# Fitting a minibinder to a mixed polar and nonpolar surface

The site on UPF0102 protein CO149_00475, from Nitrospirota, mixes aliphatic and aromatic side chains with serines, a glutamate and exposed backbone. A binder must cover the nonpolar patches while paying for any water it strips from the polar groups between them.

Target sequence: MTTPSQQFGRSAEELAEEWLRKKGYRILERNLRVGRGELDLIAQHHDTLVFIEVKGRRTNQFGGAPYAIDARKKRQIIKLASSYLAQHGLSNQFCRFDVILIAGTTQGSPKLTHLEQAFEVSSSDWQW

Starting 63-residue minibinder: MTLIEKLKEIQKKYKKAEPSQRSSYRLMFLVVVSMLKKENPDAKKMEVTFNEEDGTLSLTIER

Backbone model:
Amino acid sequence: MTTPSQQFGRSAEELAEEWLRKKGYRILERNLRVGRGELDLIAQHHDTLVFIEVKGRRTNQFGGAPYAIDARKKRQIIKLASSYLAQHGLSNQFCRFDVILIAGTTQGSPKLTHLEQAFEVSSSDWQW
Amino acid sequence: MTLIEKLKEIQKKYKKAEPSQRSSYRLMFLVVVSMLKKENPDAKKMEVTFNEEDGTLSLTIER
Repeated sequence: MTTPSQQFGRSAEELAEEWLRKKGYRILERNLRVGRGELDLIAQHHDTLVFIEVKGRRTNQFGGAPYAIDARKKRQIIKLASSYLAQHGLSNQFCRFDVILIAGTTQGSPKLTHLEQAFEVSSSDWQW
Repeated sequence: MTLIEKLKEIQKKYKKAEPSQRSSYRLMFLVVVSMLKKENPDAKKMEVTFNEEDGTLSLTIER
């Protein structure tokens, strides 16, 4: 007999997709390979294309603690997103970069924190 | 519209943009640069600089 806690054996990405759909997002891509990198989720919400990084954690951490995505990872996500948009001819698309944190992924009651606009394309040099 | 013309259009919009809009124009600029890199695969370096103080976006291409 499967208990409710065993239903939470789903991946962090699956939980994030369910959360996003309940919030009116339409999932466009999941685990998309772009060159040598990967974008976790791409979703449409109203007129905005949202690139979502999903992070699963073993322990429960309150979402008020500073979550700092690594600067190298931010640059990687932005470059991959720009390549995706270029490939699809979306040079005038409003975009947003989100993070979804899922704590307690090995426990029966995972907690989800959705950080909208977790980072932006900052003023910095970019190279190709 | 050429990719160069599109970059110039984004530069003009960026210079006039509200601070809250500038991240979107920076991303649009990067997208067009990515397209331009595909057209110029042999370029040694394409470097993008975003200057918030004077509101400029620049692209430097090294062959």

All structures and outcomes here were computed, and no affinity was measured. The binder met the target mainly through its second helix and first strand. Each mutant was made from, and compared with, the incumbent, the best design up to that point.

## 1. L27R

Binder Leu27, in the second helix, lay among target Ser82, Leu85, Cys95, Phe97 and Val121. Arginine was predicted to impair binding severely, and no reliable complex emerged. Burying a charge in this largely nonpolar pocket was probably too costly.

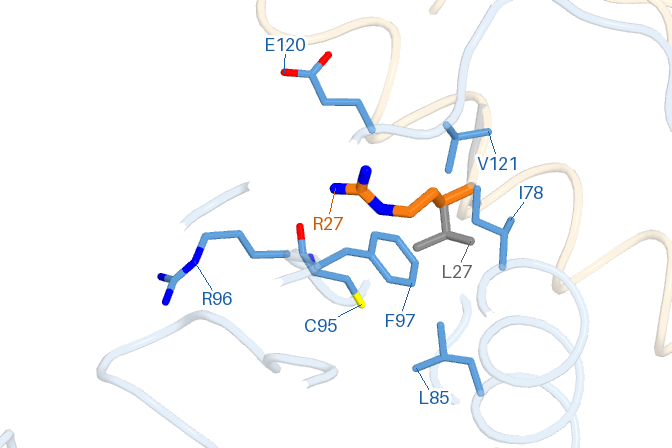
L27R, overlaid on the earlier pose near target Leu85, Cys95 and Phe97, with the old side chain gray, the new one orange and target residues blue. The close-ups each come from a single predicted structure, whose polar contacts are dashed; a bond that most other predictions lack is treated as absent in the text.

## 2. S24N/S34L/F50I

On the binder's helix, Ser24 touched target Phe94, while Ser34 only grazed the region around target Ser82. Phe50, on the strand, met target Ser123 and Trp126. The mutant came out ahead in the prediction and became the incumbent.

Asn24 added a hydrogen bond to the target's Cys95 backbone, Leu34 rested against target Ser82 and Trp128, and Ile50 kept its predecessor's partners. These gains plausibly outweighed losses elsewhere, including a backbone hydrogen bond to target Trp128, though no single mutation could be credited.

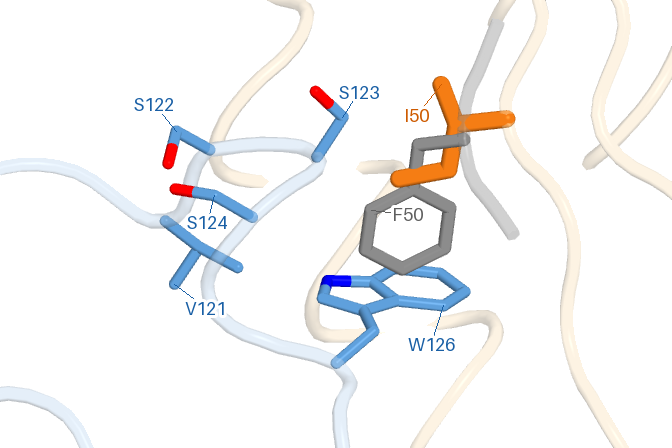
F50I beside target Ser123 and Trp126.

## 3. I10L/L27W/V31W

Ile10, in the binder's first helix, brushed target Ser91. Leu27 filled its pocket, and Val31, a turn further along, sat against target Ser82, Leu85, Ala86 and Ser91. Together the changes were expected to hurt badly, leaving no credible pose. The tryptophans may have overcrowded the interface.

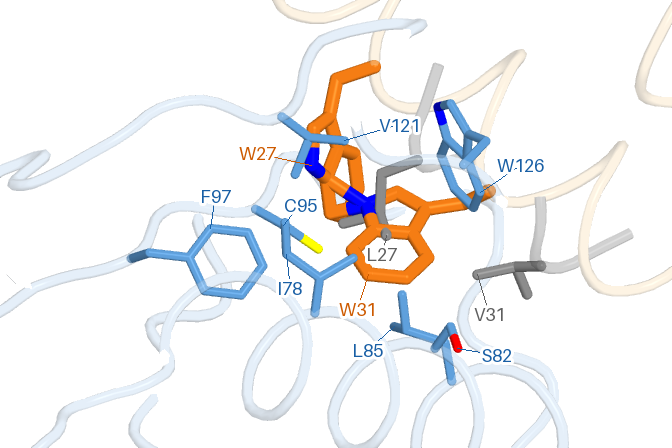
V31W and L27W near target Ser82, Leu85 and Phe97.

## 4. N24I/R26K/V31Y

Binder Asn24 and Arg26 hydrogen-bonded to the backbones of target Cys95 and Val121, respectively, and Val31 faced the target's helix. The mutant fell far behind in the prediction, with its placement uncertain. Isoleucine lacks a hydrogen-bonding side chain and tyrosine is much bulkier than valine; either could have mattered.

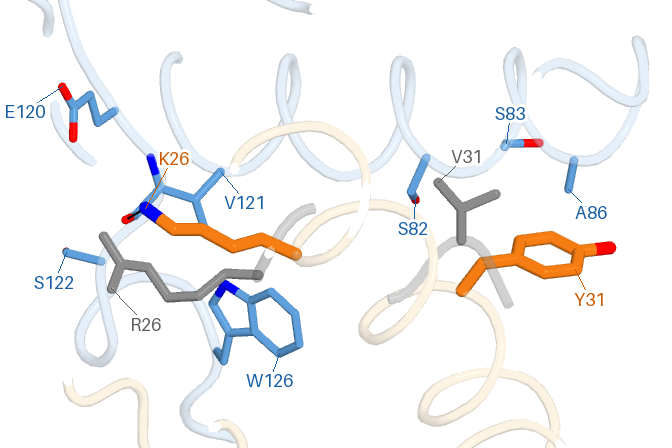
V31Y and R26K with target Ser82, Ala86 and Val121.

## 5. L27P/V48L/E52D

Besides pocket residue Leu27, this changed binder Val48, against target Trp126, and loop residue Glu52, against target Ser123. Binding was predicted to suffer greatly.

Pro27 reached only target Cys95 and Val121, Leu48 scarcely met Trp126, and Asp52 had no stable partner. Binder Ser23 and Asn24 lost their hydrogen bonds to the target backbone, perhaps because proline distorted the helix.

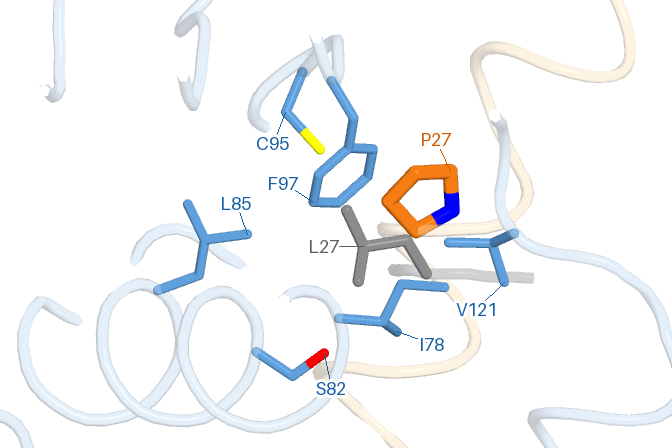
L27P amid target Cys95, Phe97 and Val121.

## 6. L30H/V31H/V48L

Binder Leu30 touched target Ser82, Trp126 and Trp128, Val31 adjoined target Leu85 and Ala86, and Val48 leaned on Trp126. The combination was expected to hurt heavily and gave no dependable binding mode. Polar imidazole rings may have been poor substitutes for buried aliphatic groups.

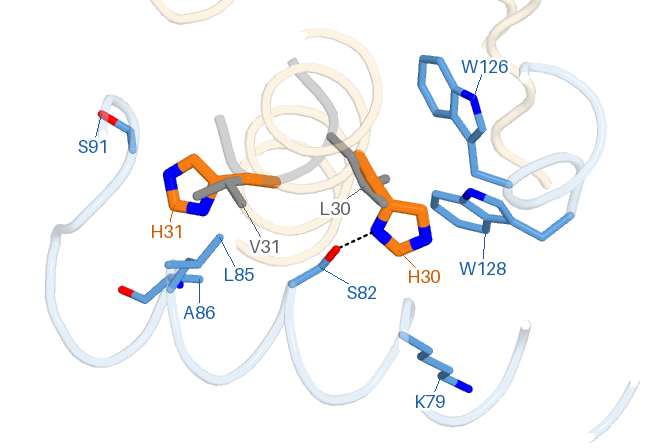
V31H and L30H near target Ser82, Leu85 and Trp126.

## 7. S23L/N24W/M28N

Binder Ser23 and Asn24 hydrogen-bonded to the backbones of target Val121 and Cys95, while Met28 lay across target Asn92 and Phe94. The prediction put this mutant far behind, without a trustworthy pose. Replacing both small polar residues with bulky ones likely sacrificed those bonds, although M28N may also have contributed.

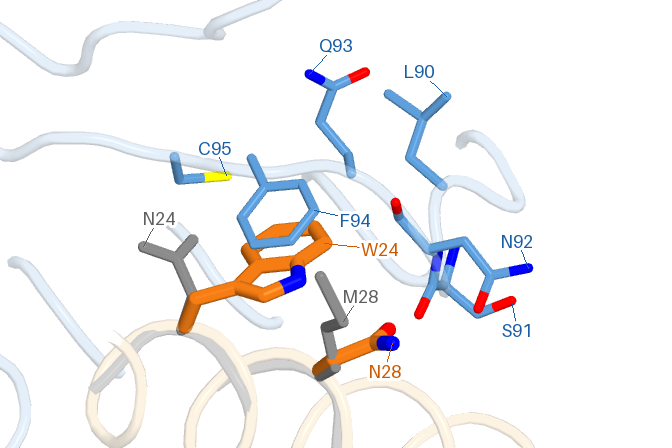
N24W and M28N, overlaid on the earlier pose near target Asn92, Phe94 and Cys95.

## 8. L27A

Binder Leu27, nestled against target Leu85, Cys95 and Phe97, was trimmed to alanine. This alone was predicted to impair binding drastically, and no convincing complex formed. Alanine brings no charge and suits helices, so the pocket apparently needed filling.

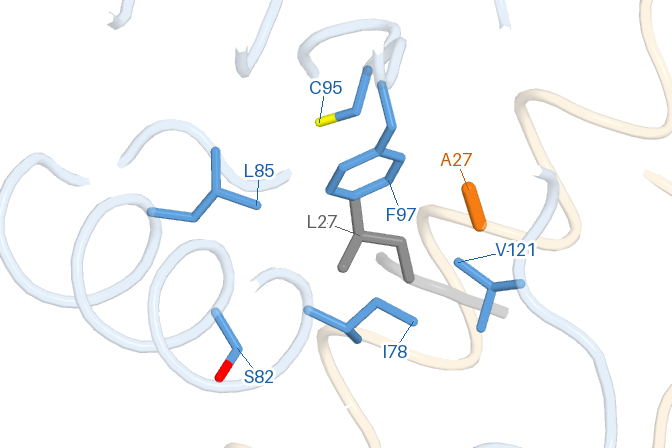
L27A with target Leu85, Cys95 and Phe97.

## 9. S23A/L27E/F29L

Binder Ser23 bonded to the target's Val121 backbone, Leu27 occupied the pocket, and Phe29 had no lasting target contact. The mutant came out far behind in the prediction, its pose unresolved. A buried carboxylate was the likeliest culprit, possibly compounded by losing the serine hydroxyl.

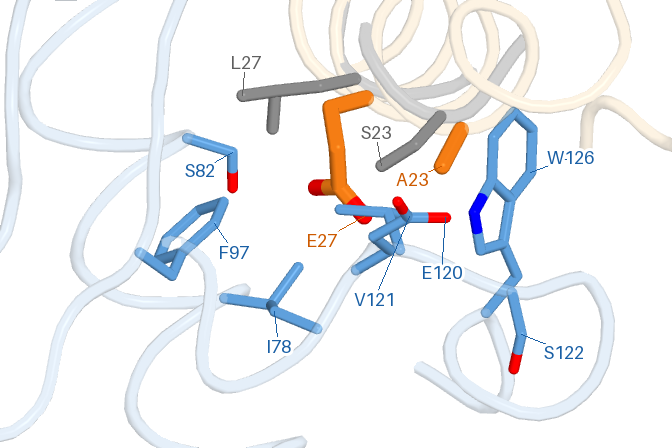
L27E and S23A, overlaid on the earlier pose near target Phe97, Glu120 and Val121.

## 10. F29N/V32F/L34K

Binder Phe29 lacked a regular partner, Val32 skimmed target Ser91, and Leu34 met target Ser82 and Trp128. These mutations were expected to hurt substantially.

Yet each made contacts: Asn29 with target Trp126, Phe32 with Ser91, and Lys34 along the target's helix, including a hydrogen bond to Ser83. Meanwhile, binder Lys6 lost its bond to target Ser91, and binder Met28 left target Asn92 and Phe94. The new contacts may have come at the cost of a better fit.

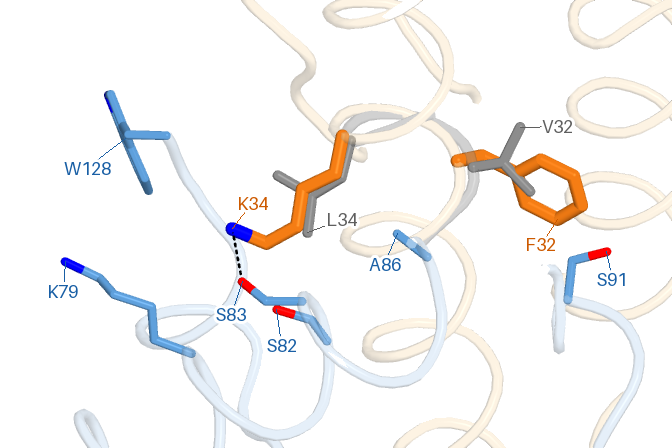
L34K and V32F beside target Ser82, Ser83 and Ser91.

## 11. E52D

Binder Glu52 rested against target Ser123. Shortening it left predicted binding essentially unchanged, so the incumbent stayed. Asp52 hydrogen-bonded to that serine, but a bond at the interface's edge probably gains little over one to water.

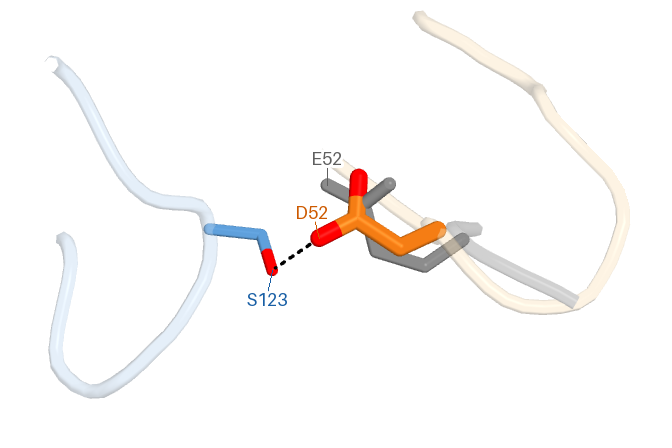
E52D next to target Ser123.

## 12. R26L

Binder Arg26 hydrogen-bonded to the target's Val121 backbone and touched Val121, Ser122 and Trp126. Leucine was predicted to improve binding, and this mutant became the incumbent.

Leu26 gave up the hydrogen bond and the Trp126 contact but still covered Val121 and Ser122, while binder Tyr25 gained contact with target Phe94. A compact nonpolar side chain may have covered this patch more cheaply than a flexible, charged one.

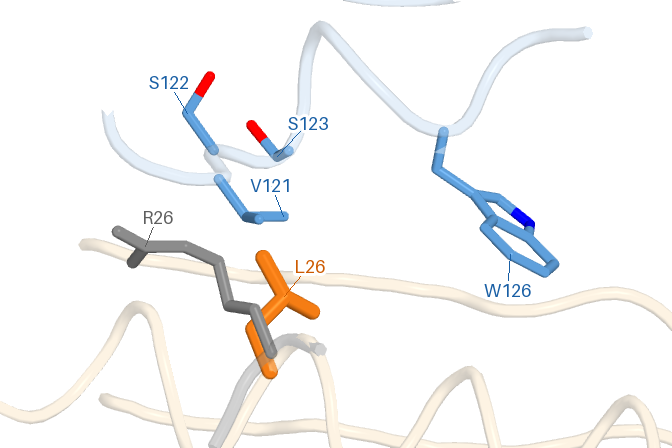
R26L with target Val121, Ser122 and Trp126.

## 13. N24D/L27A/E52A

Binder Asn24 bonded to the target's Cys95 backbone, Leu27 held the pocket, and Glu52 now hydrogen-bonded to target Ser123. The mutant trailed badly in the prediction and had no reliable pose. L27A had done as much alone, so little could be learned about the other mutations.

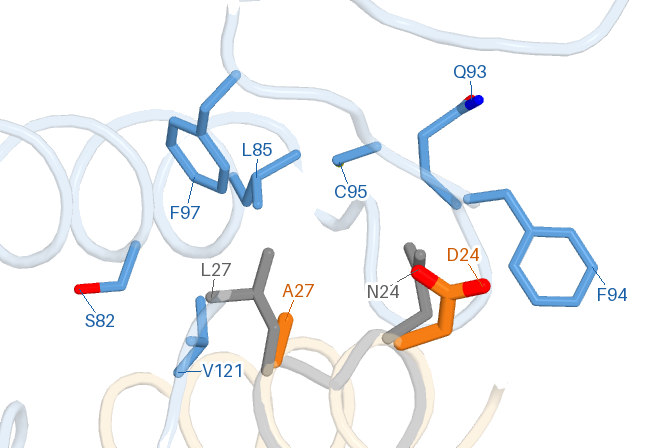
L27A and N24D, overlaid on the earlier pose near target Leu85, Phe94 and Cys95.

## 14. L27F/L34H/I50A

Alongside pocket residue Leu27, binder Leu34 touched target Ser82 and Ala86, and Ile50 touched target Ser123. The set was predicted to impair binding sharply.

Phe27 reached further, adding target Ile78, Ala81 and Val121, and His34 shifted toward target Ser83. Ala50 nearly lost target Ser123, and binder Glu52 let go of it entirely. Those losses may explain the result, so phenylalanine itself could not be judged.

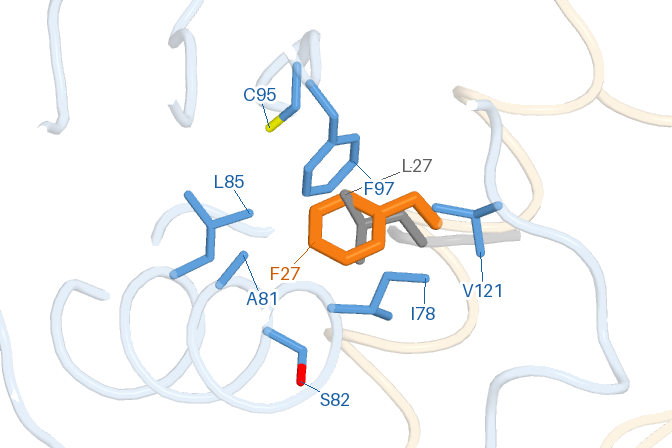
L27F among target Ile78, Ala81, Leu85 and Phe97.

## 15. S23N

Binder Ser23 sat against target Glu120 and Val121, hydrogen-bonding to the latter's backbone. Asparagine was expected to hurt. It kept these interactions and added a hydrogen bond to Glu120, so the contacts did not explain the decline. Space may simply have been tight.

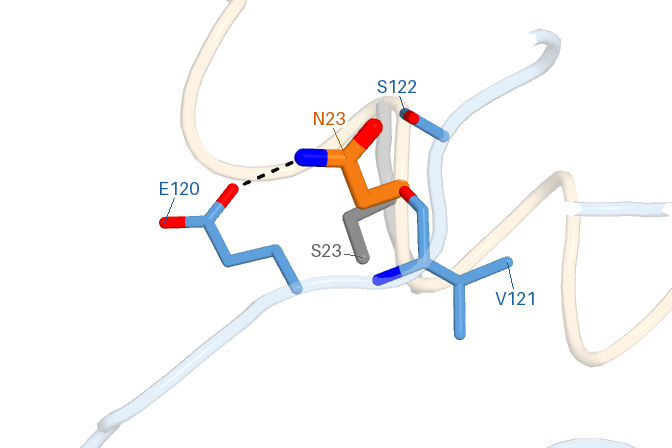
S23N beside target Glu120 and Val121.

## 16. S23R

The same binder serine, bonded to the target's Val121 backbone, became arginine. This came out far behind in the prediction. Arg23 formed a salt bridge with target Glu120 but lost Val121 altogether. An exposed ion pair apparently could not replace a small residue's close fit.

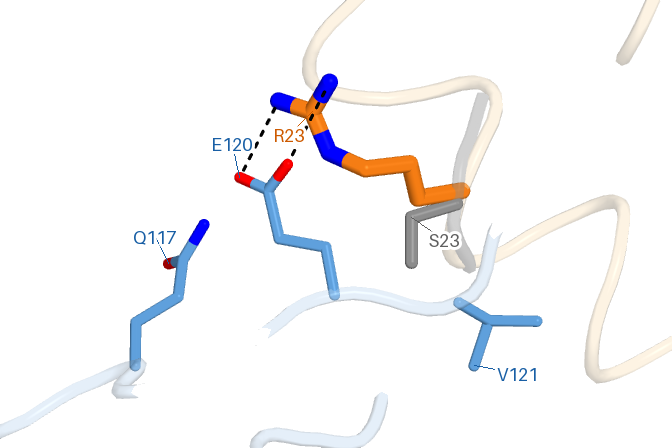
S23R near target Gln117, Glu120 and Val121.

## 17. L26R/M28L/L30A

Binder Leu26 covered target Val121 and Ser122, Met28 met target Asn92 and Phe94, and Leu30 met target Trp126. A large loss of binding was predicted.

Arg26 regained its bond to the target's Val121 backbone, Leu28 traded Phe94 for Ser91, and Ala30 touched Trp126 and Trp128. Binder Glu52 lost its hydrogen bonds to target Ser123. Undoing R26L presumably contributed, perhaps along with thinner nonpolar coverage.

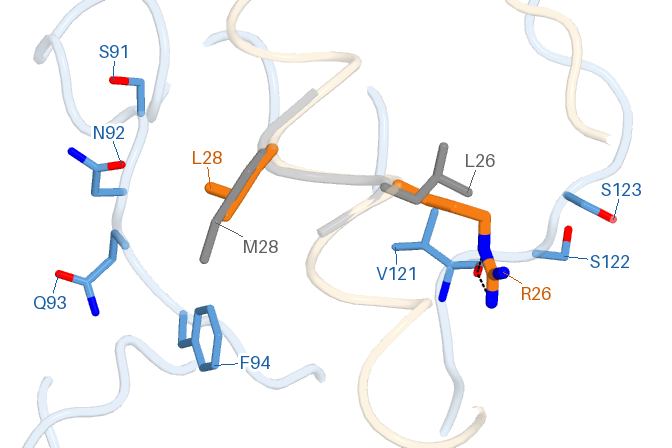
M28L and L26R with target Asn92, Phe94 and Val121.

## 18. V31F

Binder Val31 fitted against target Ser82, Leu85, Ala86 and Ser91. Phenylalanine was expected to hurt severely, and no credible pose remained. Since the side chain stayed nonpolar, size was the likely problem, consistent with the mutants carrying tryptophan, tyrosine or histidine here.

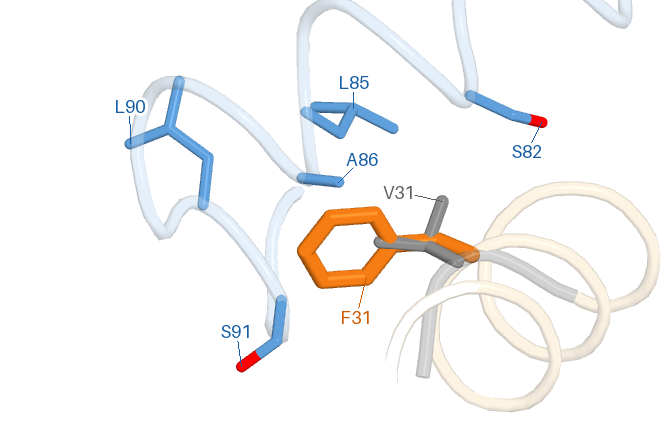
V31F beside target Ser82, Leu85, Ala86 and Ser91.

## What the target asks of a binder

The best design was mutant 12, carrying S24N/R26L/S34L/F50I. It came out far ahead of the start in the prediction, with a confidently modelled interface.

Final sequence: MTLIEKLKEIQKKYKKAEPSQRSNYLLMFLVVVLMLKKENPDAKKMEVTINEEDGTLSLTIER

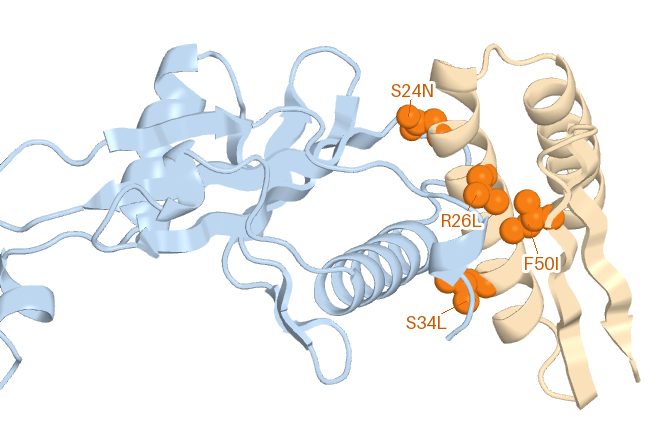
The final complex, with the target pale blue, the binder pale orange and side chains that differ from the start as orange spheres.

The predictions favored an aliphatic core on the binder's second helix: Leu27 in the pocket lined by target Leu85, Cys95 and Phe97, and a compact Val31 against target Leu85 and Ala86. Leucine was preferred to arginine at binder position 26, over target Val121.

Beside that core, they favored small polar residues reaching the target's backbone: Ser23 to Val121 and, less certainly, Asn24 to Cys95. Binder Asn24, Leu34 and Ile50 were supported only as a group. Binder Met28 near target Phe94, and Leu30 and Val48 against target Trp126, extended the nonpolar coverage but were never tested alone. Position 52 accepted either acidic residue.

The predictions argued against charge or a cavity at binder position 27, rings at 31, and larger side chains at 23, even those offering an extra hydrogen bond or salt bridge.